# Minibinder design against a Dethiosulfovibrio DUF3343 protein

The target is a DUF3343 domain-containing protein from Dethiosulfovibrio, or possibly one domain of it.

Target sequence: MSEKAYALFQTQSDAQRLHRVLREREISHDVSPTPRDLSRSCGMALRFSITEVTAVSRIAESIKVPIEIAKSPDPPRLGKSSSINVPV

Starting binder, 64 residues: PSIVEEILEILKEGAEFLIEFIRAYERDYDINDPETRRELRRFIEEFLRELAEYIRERLREILQ

This is the structural model for those sequences.
Amino acid sequence: MSEKAYALFQTQSDAQRLHRVLREREISHDVSPTPRDLSRSCGMALRFSITEVTAVSRIAESIKVPIEIAKSPDPPRLGKSSSINVPV
Amino acid sequence: PSIVEEILEILKEGAEFLIEFIRAYERDYDINDPETRRELRRFIEEFLRELAEYIRERLREILQ
Repeated sequence: MSEKAYALFQTQSDAQRLHRVLREREISHDVSPTPRDLSRSCGMALRFSITEVTAVSRIAESIKVPIEIAKSPDPPRLGKSSSINVPV
Repeated sequence: PSIVEEILEILKEGAEFLIEFIRAYERDYDINDPETRRELRRFIEEFLRELAEYIRERLREILQ
């Protein structure tokens, strides 16, 4: 289970531009929906290993694509048992 | 680099990006949910609009 980070964008064109350069530089990443709790940003994001954050950020700066980094939350609990008395 | 080659490359890269997005969206969300389907449609429409505007901008520069 590797930790993931997201690059968030102002426009879909910016996401596509960074995606292209990351592919050219062979930096592993995926196109991903922007997490819904961040719905004010562009709906398309790039997802990558947290170990790539520095490289992605440097490339984004070099091509003048503004990004915001959002790190993945704690891993989801696997196989959640239902609980009649779940704490809030 | 001809005009045709540049437009084809833009379209190829755009289609690949959109396909990756749609596949990820279908994996992460329940596509049977009407709100999810409406959201996906909005994102695809926005992407296609922005791609078309990018192509128009490139054509203005090339044909200047």

The site on the target spans a helix (Q12, S13, A15, Q16, H19, R20, R23), a largely nonpolar strand surface (V31, S32, P33, M44) and nearby loop residues, including R36, R40 and G43. The binder meets it with two helices and the loop between them.

All structures and effects described here are computed, and none has been measured in an experiment. Each variant is compared with the parent sequence, meaning the best design up to that point.

## 1. F43D

Following F43D, the target is predicted to be bound better than by the parent sequence. In the binder's second helix, F43 rests against target G43 and makes a backbone hydrogen bond with target Q12. Aspartate keeps only the G43 contact.

Elsewhere, binder E13 gains a backbone hydrogen bond with target Q16 and stops leaning on R20, while binder E39 settles against target R36. Binder E16 loses its salt bridge to target R23, and binder F47 its backbone bond with Q12. A small polar residue may suit this spot better than a bulky ring. F43D is carried forward.

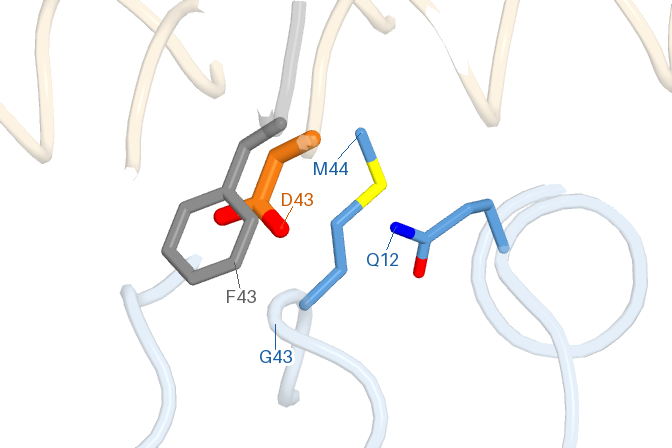
F43D beside target Q12, G43 and M44, with the old side chain in gray, the new one in orange and target residues in blue. These views use one predicted model apiece and draw its polar contacts as dashes; the text goes by what most predictions agree on, which may be fewer bonds.

## 2. I31L

The I31L variant is predicted to bind the target about as well as the parent sequence. Neither residue makes a steady target contact from this position in the binder's loop, and the two are chemically similar. Binder E39 no longer leans on target R36, at no apparent cost. I31 stays.

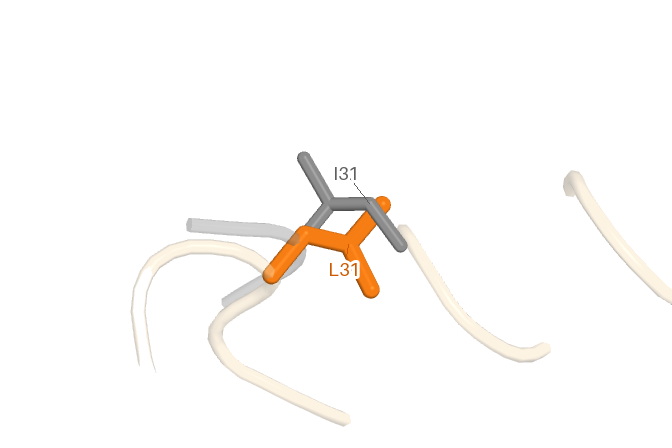
I31L, with no target residue near enough to be drawn.

## 3. T36Q

The short version for T36Q: worse predicted binding. T36, in the binder's second helix, hydrogen bonds to target R36, whereas glutamine only grazes target G79. Binder Y29 and E39 also lose their packing against R36, and Y29 picks up target R77. The longer side chain probably carries its polar end too far out, unsettling the group around the arginine. The mutation is dropped.

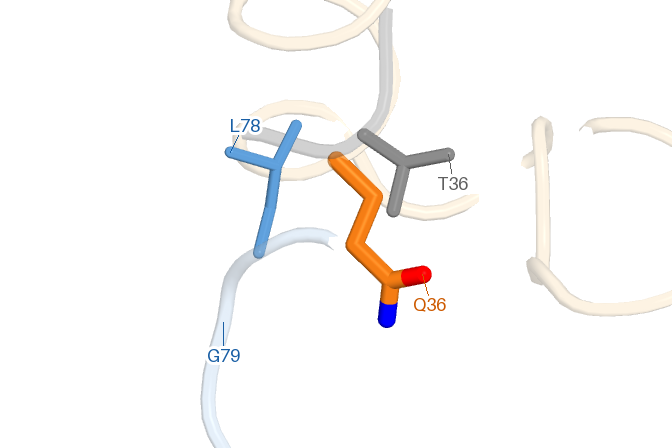
T36Q near target L78 and G79, with the old binder laid onto the new pose.

## 4. D28V

Following D28V, the target is expected to be bound better than by the parent sequence. At the end of the binder's first helix, D28 only skims target S32 and P33. Valine sits against the P33 ring, plausibly a better partner for that nonpolar surface than a carboxylate.

Binder E39 and D43 also gain salt bridges to target R40, and binder R27 is no longer close to the like charge of target R47. These changes may contribute too. D28V joins F43D in the parent sequence.

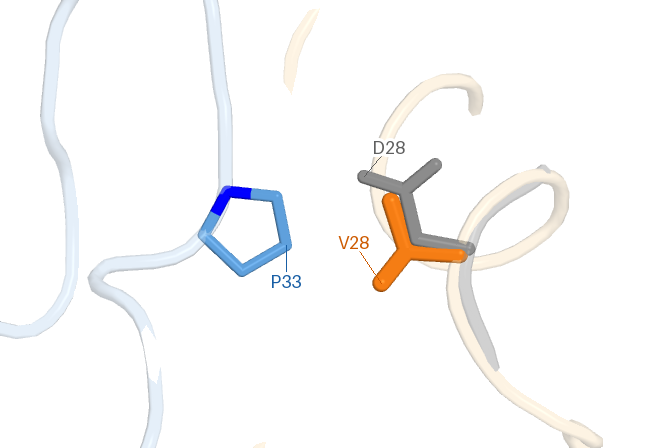
D28V and target P33, with the old binder laid onto the new pose.

## 5. G14F

The G14F variant binds the target worse in the prediction. G14, in the binder's first helix, hardly reaches target Q16, while phenylalanine lies against it. Binder E13 trades its salt bridge with target R20 for one with R23, binder E16 also pairs with R23, and binder D43 loses its bridge to target R40. Accommodating the ring may cost more than the added contact returns. G14 stays.

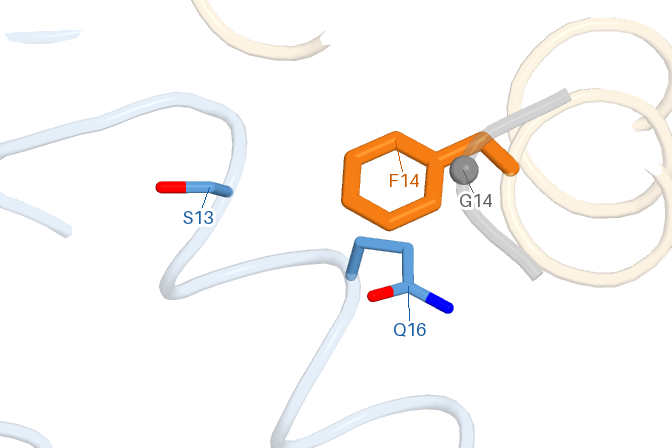
G14F alongside target S13 and Q16.

## 6. F47G

The short version for F47G: binding is expected to be worse. From the binder's second helix, F47 covers target Q12, Q16 and M44, and glycine leaves just a faint contact with Q12. Among other shifts, binder E39 loses its salt bridge to target R40. Removing the ring probably leaves a gap in the interface, and glycine also tends to destabilize helices. F47 is retained.

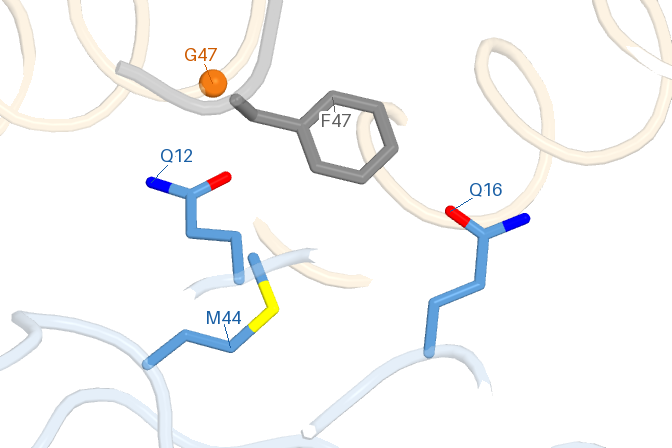
F47G with target Q12, Q16 and M44.

## 7. D43S

Following D43S, the target is predicted to be bound about as well as by the parent sequence. Binder D43 contacts target G43 and forms a salt bridge with R40, while serine merely brushes target Q12, G43 and M44. The bridge from binder E39 to R40 goes too.

Since serine does about as well without a charge, the earlier gain from F43D may owe more to removing the ring than to adding an acid. The parent sequence keeps D43.

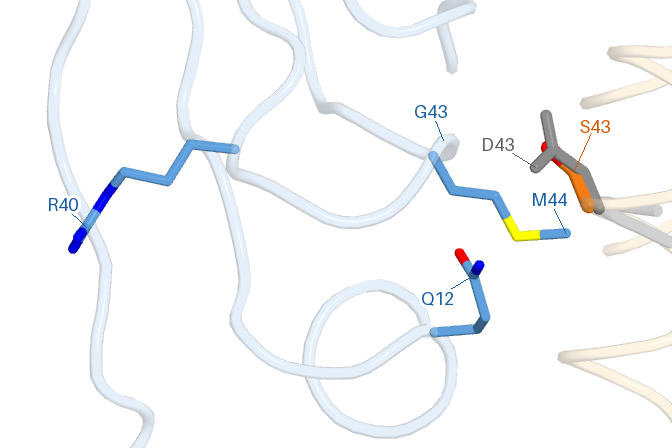
D43S among target Q12, R40, G43 and M44.

## 8. E13L

The E13L variant is modelled as binding the target about as well as the parent sequence. In the binder's first helix, leucine gives up the salt bridge to target R20 but keeps the backbone hydrogen bond with target Q16. The bridge seems to add little, as is common for ion pairs exposed to water. The mutation is not adopted.

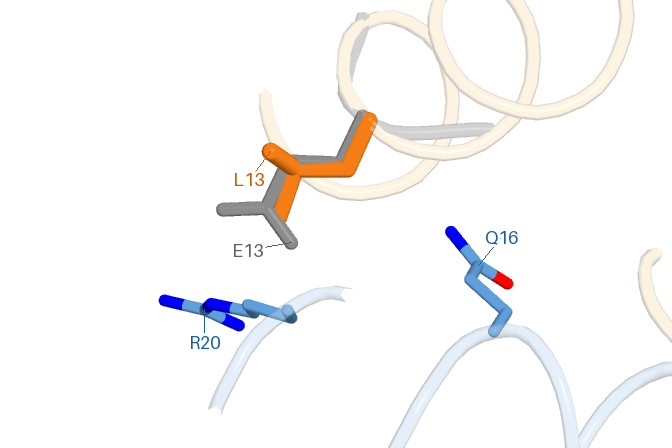
E13L next to target Q16 and R20.

## 9. Y25E

The short version for Y25E: far worse predicted binding. Y25, in the binder's first helix, lies against target P33. Glutamate still reaches the proline, but a flexible, charged side chain is probably a poor substitute for a flat aromatic face. Binder E39 and D43 also lose their salt bridges to target R40, and binder E13 its backbone bond with target Q16. Y25 stays.

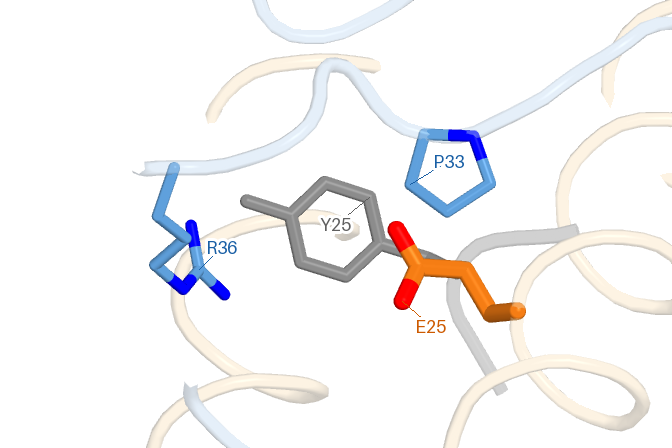
Y25E with target P33 and R36.

## 10. Y25I

Following Y25I, the target is expected to be bound far worse than by the parent sequence. Isoleucine loses the tyrosine's hold on target P33 and finds no steady contact in its place. The binder shifts: its F21 comes away from target V31 and S32, its A24 moves against S32, and its R27 approaches the like charge of target R47.

Together with Y25E, this suggests that the position needs the reach and shape of the ring, and that hydrophobicity alone is insufficient. The mutation is dropped.

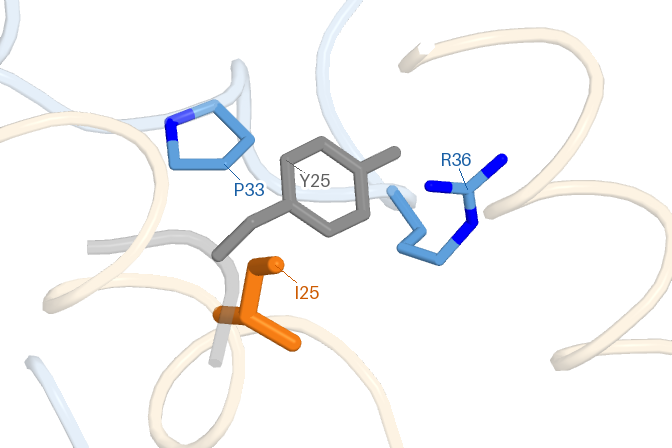
Y25I with target P33 and R36.

## 11. T36N

The T36N variant is predicted to bind the target better. Asparagine keeps the hydrogen bond that threonine makes to target R36, and binder Y25 regains a hydrogen bond to the same arginine, as in the starting design.

Asparagine has the same amide as the glutamine of variant 3 on a chain one carbon shorter, so placement of the polar group seems to be what matters. The parent sequence becomes F43D+D28V+T36N.

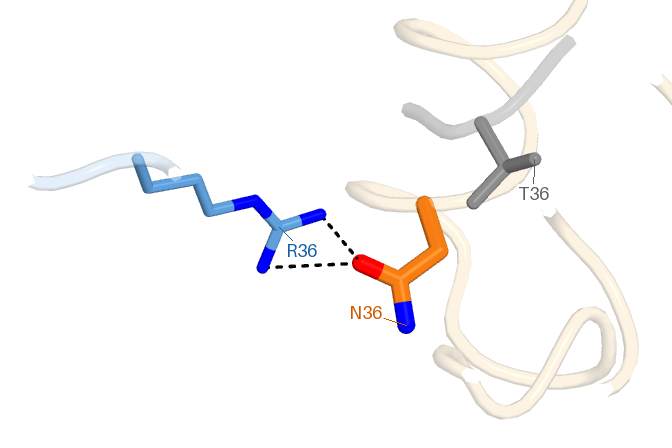
T36N beside target R36.

## 12. D33S

The short version for D33S: likely no change in computed binding. This position in the binder's loop has no lasting target contact with either side chain. Binder E39 loses its salt bridge to target R40, another hint that this pair is dispensable. D33 stays.

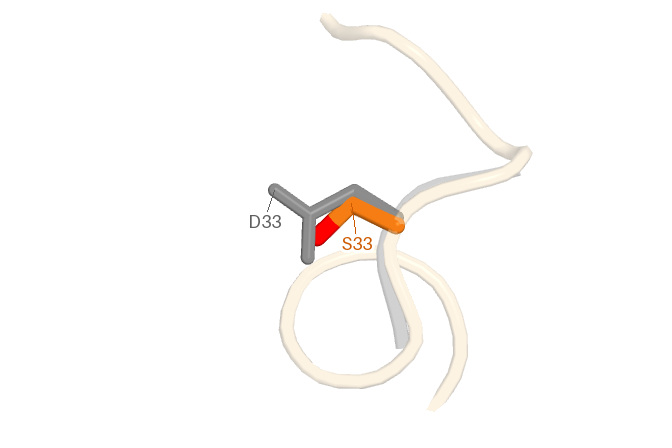
D33S, with no target residue within drawing range.

## 13. I55V

Following I55V, the target is predicted to be bound about as well as by the parent sequence. Neither residue engages the target steadily from this part of the binder's second helix, and the interface contacts are unchanged. Trimming one carbon appears to be tolerated, but the parent sequence keeps I55.

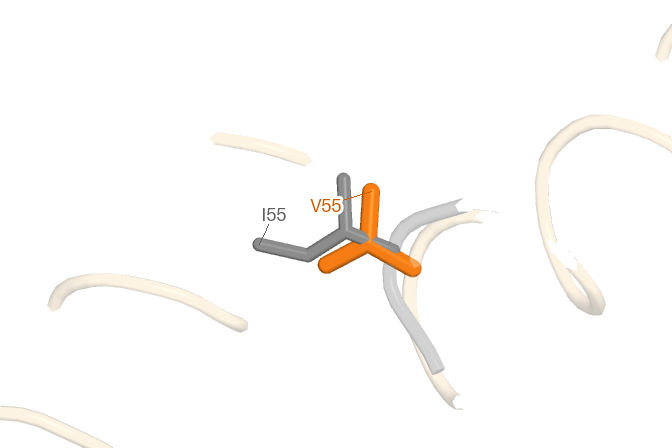
I55V, with no target residue close enough to show.

## 14. G14N

The G14N variant is expected to bind the target about as well as the parent sequence. Asparagine presses against target Q16, which glycine only grazes, while binder E13 loses its backbone hydrogen bond with Q16. The two changes may offset each other. As with G14F, more contact here brings no predicted gain, and G14 stays.

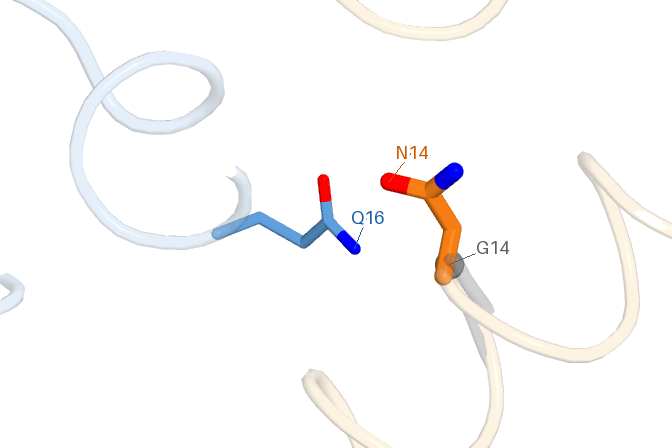
G14N and target Q16, with the old binder laid onto the new pose.

## 15. V28Y

The short version for V28Y: little or no change in predicted binding. Tyrosine keeps the valine's contact with target P33 and extends to target P76. Meanwhile, binder E20 and E39 lose their salt bridges to target R23 and R40, respectively, and binder E13 loses its backbone bond with target Q16.

Valine and tyrosine both cover P33 where the original aspartate hardly does, which suggests that this is the useful contact. V28 is retained.

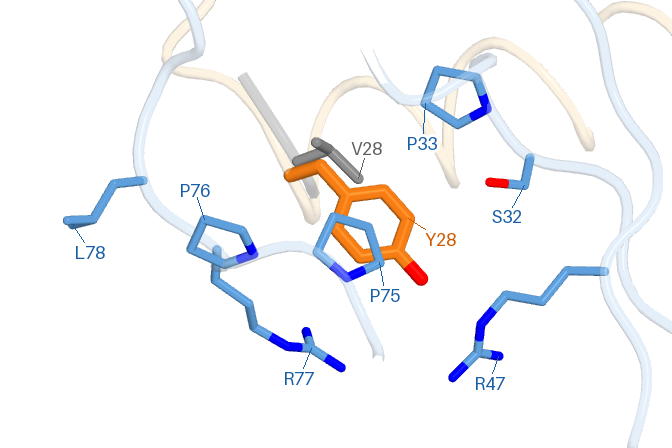
V28Y among target residues including S32, P33, R47 and P76.

## 16. F17S

Following F17S, the target is predicted to be bound far worse than by the parent sequence. F17, in the binder's first helix, nestles between the target's helix (A15, Q16, H19) and strands (V31, M44). Serine replaces all of that with a hydrogen bond to H19.

Binder E20 also loses its links to target H19 and R23, bonding instead to the V31 backbone and lying near the like charge of target D30. The new polar contacts apparently cannot make up for the vacated hydrophobic surface. F17 stays.

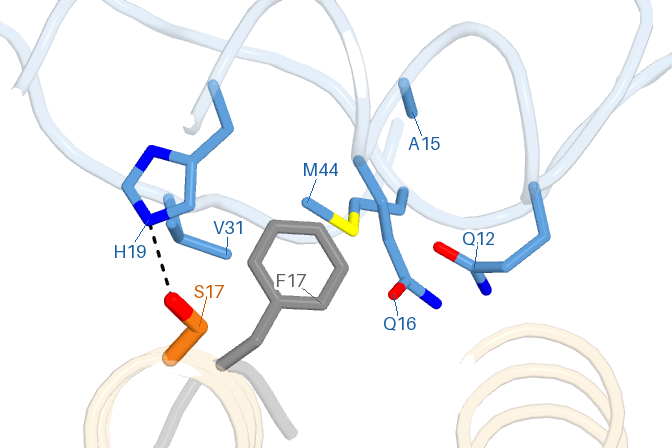
F17S surrounded by target Q12, A15, Q16, H19, V31 and M44.

## 17. R27N

The R27N variant binds the target about as well in the prediction. R27, late in the binder's first helix, has only glancing contact with target R77 and L78, and asparagine has no steady contact at all. There seems to be little to lose here. The mutation is not carried forward.

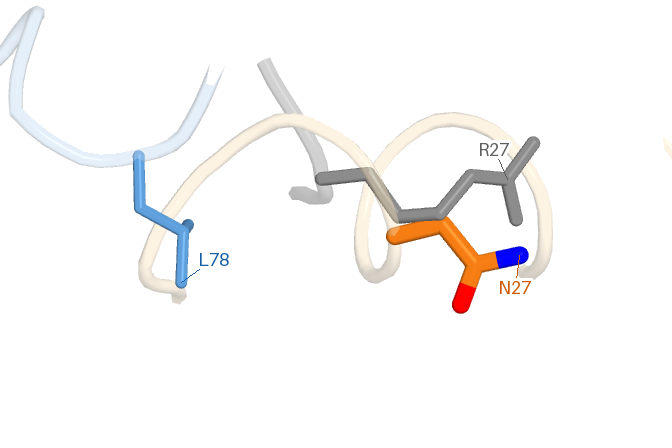
R27N near target L78.

## 18. G14T

The short version for G14T: worse computed binding. Threonine, like glycine, makes only marginal contact with target Q16, so the contacts do not explain the result. Size alone does not either, since asparagine is tolerated. One possibility is that this helical position copes poorly with branching next to the backbone, as well as with a large ring. G14 stays.

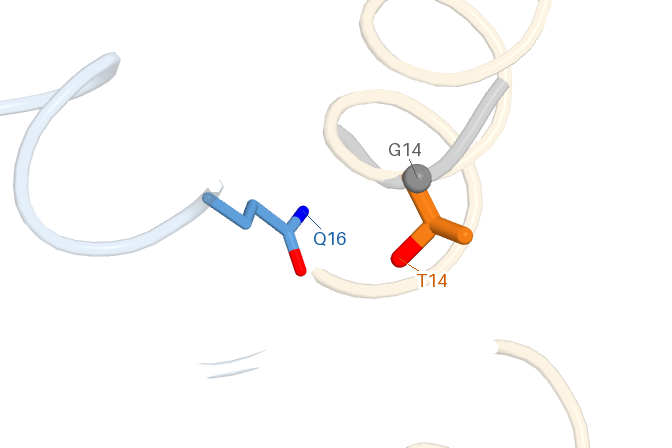
G14T beside target Q16.

## 19. L18F

Following L18F, the target is expected to be bound far worse than by the parent sequence. L18, in the binder's first helix, just reaches target M44, and phenylalanine makes fuller contact with it. Binder D43 and F47 gain backbone hydrogen bonds with target Q12, while binder E13 loses its bond with target Q16 and binder E20 its salt bridge to target R23.

These exchanges do not readily account for so large a drop. The ring may crowd the packing around M44 or between the binder's helices. L18 is retained.

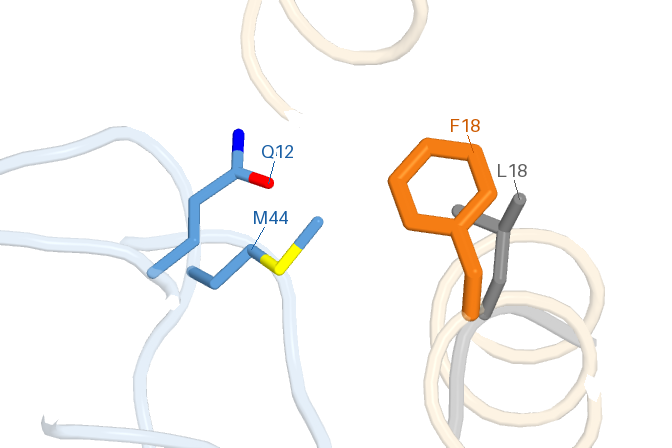
L18F with target Q12 and M44.

## The final design and what the target favors

The best design is F43D+D28V+T36N. It is predicted to bind far better than the starting binder, and its interface is modelled with confidence.

Final sequence: PSIVEEILEILKEGAEFLIEFIRAYERVYDINDPENRRELRRDIEEFLRELAEYIRERLREILQ

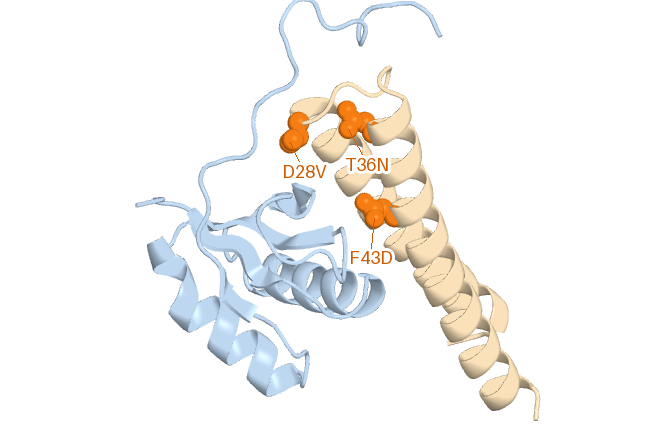
The final complex, with the target in pale blue, the binder in pale orange and the side chains changed by F43D+D28V+T36N as orange spheres.

The predictions favor a binder that covers the target's nonpolar surface with aromatic rings. Binder F17 fits between the target's helix and strands, Y25 lies on target P33, and F47 covers target Q12, Q16 and M44. Every replacement tried at these positions weakens predicted binding, severely so at 17 and 25. Binder F21 and Y29 extend this surface, though neither is tested by mutation. Binder position 28 does best with a side chain that covers P33, and valine is enough.

Around this core, the predictions favor a short hydrogen-bonding residue at binder position 36 to meet target R36, with asparagine the best of those tried. Position 43 suits a small polar residue such as aspartate or serine. Binder E20 bonds to target H19 and R23, and binder E50 to target Q12 and S13, but neither is mutated directly. Salt bridges to target R20 and R40 appear optional.

The changes to avoid, by these predictions, are removing the interface rings, placing aspartate at binder position 28 or glutamine at 36, enlarging L18 to phenylalanine, and replacing G14 with phenylalanine or threonine.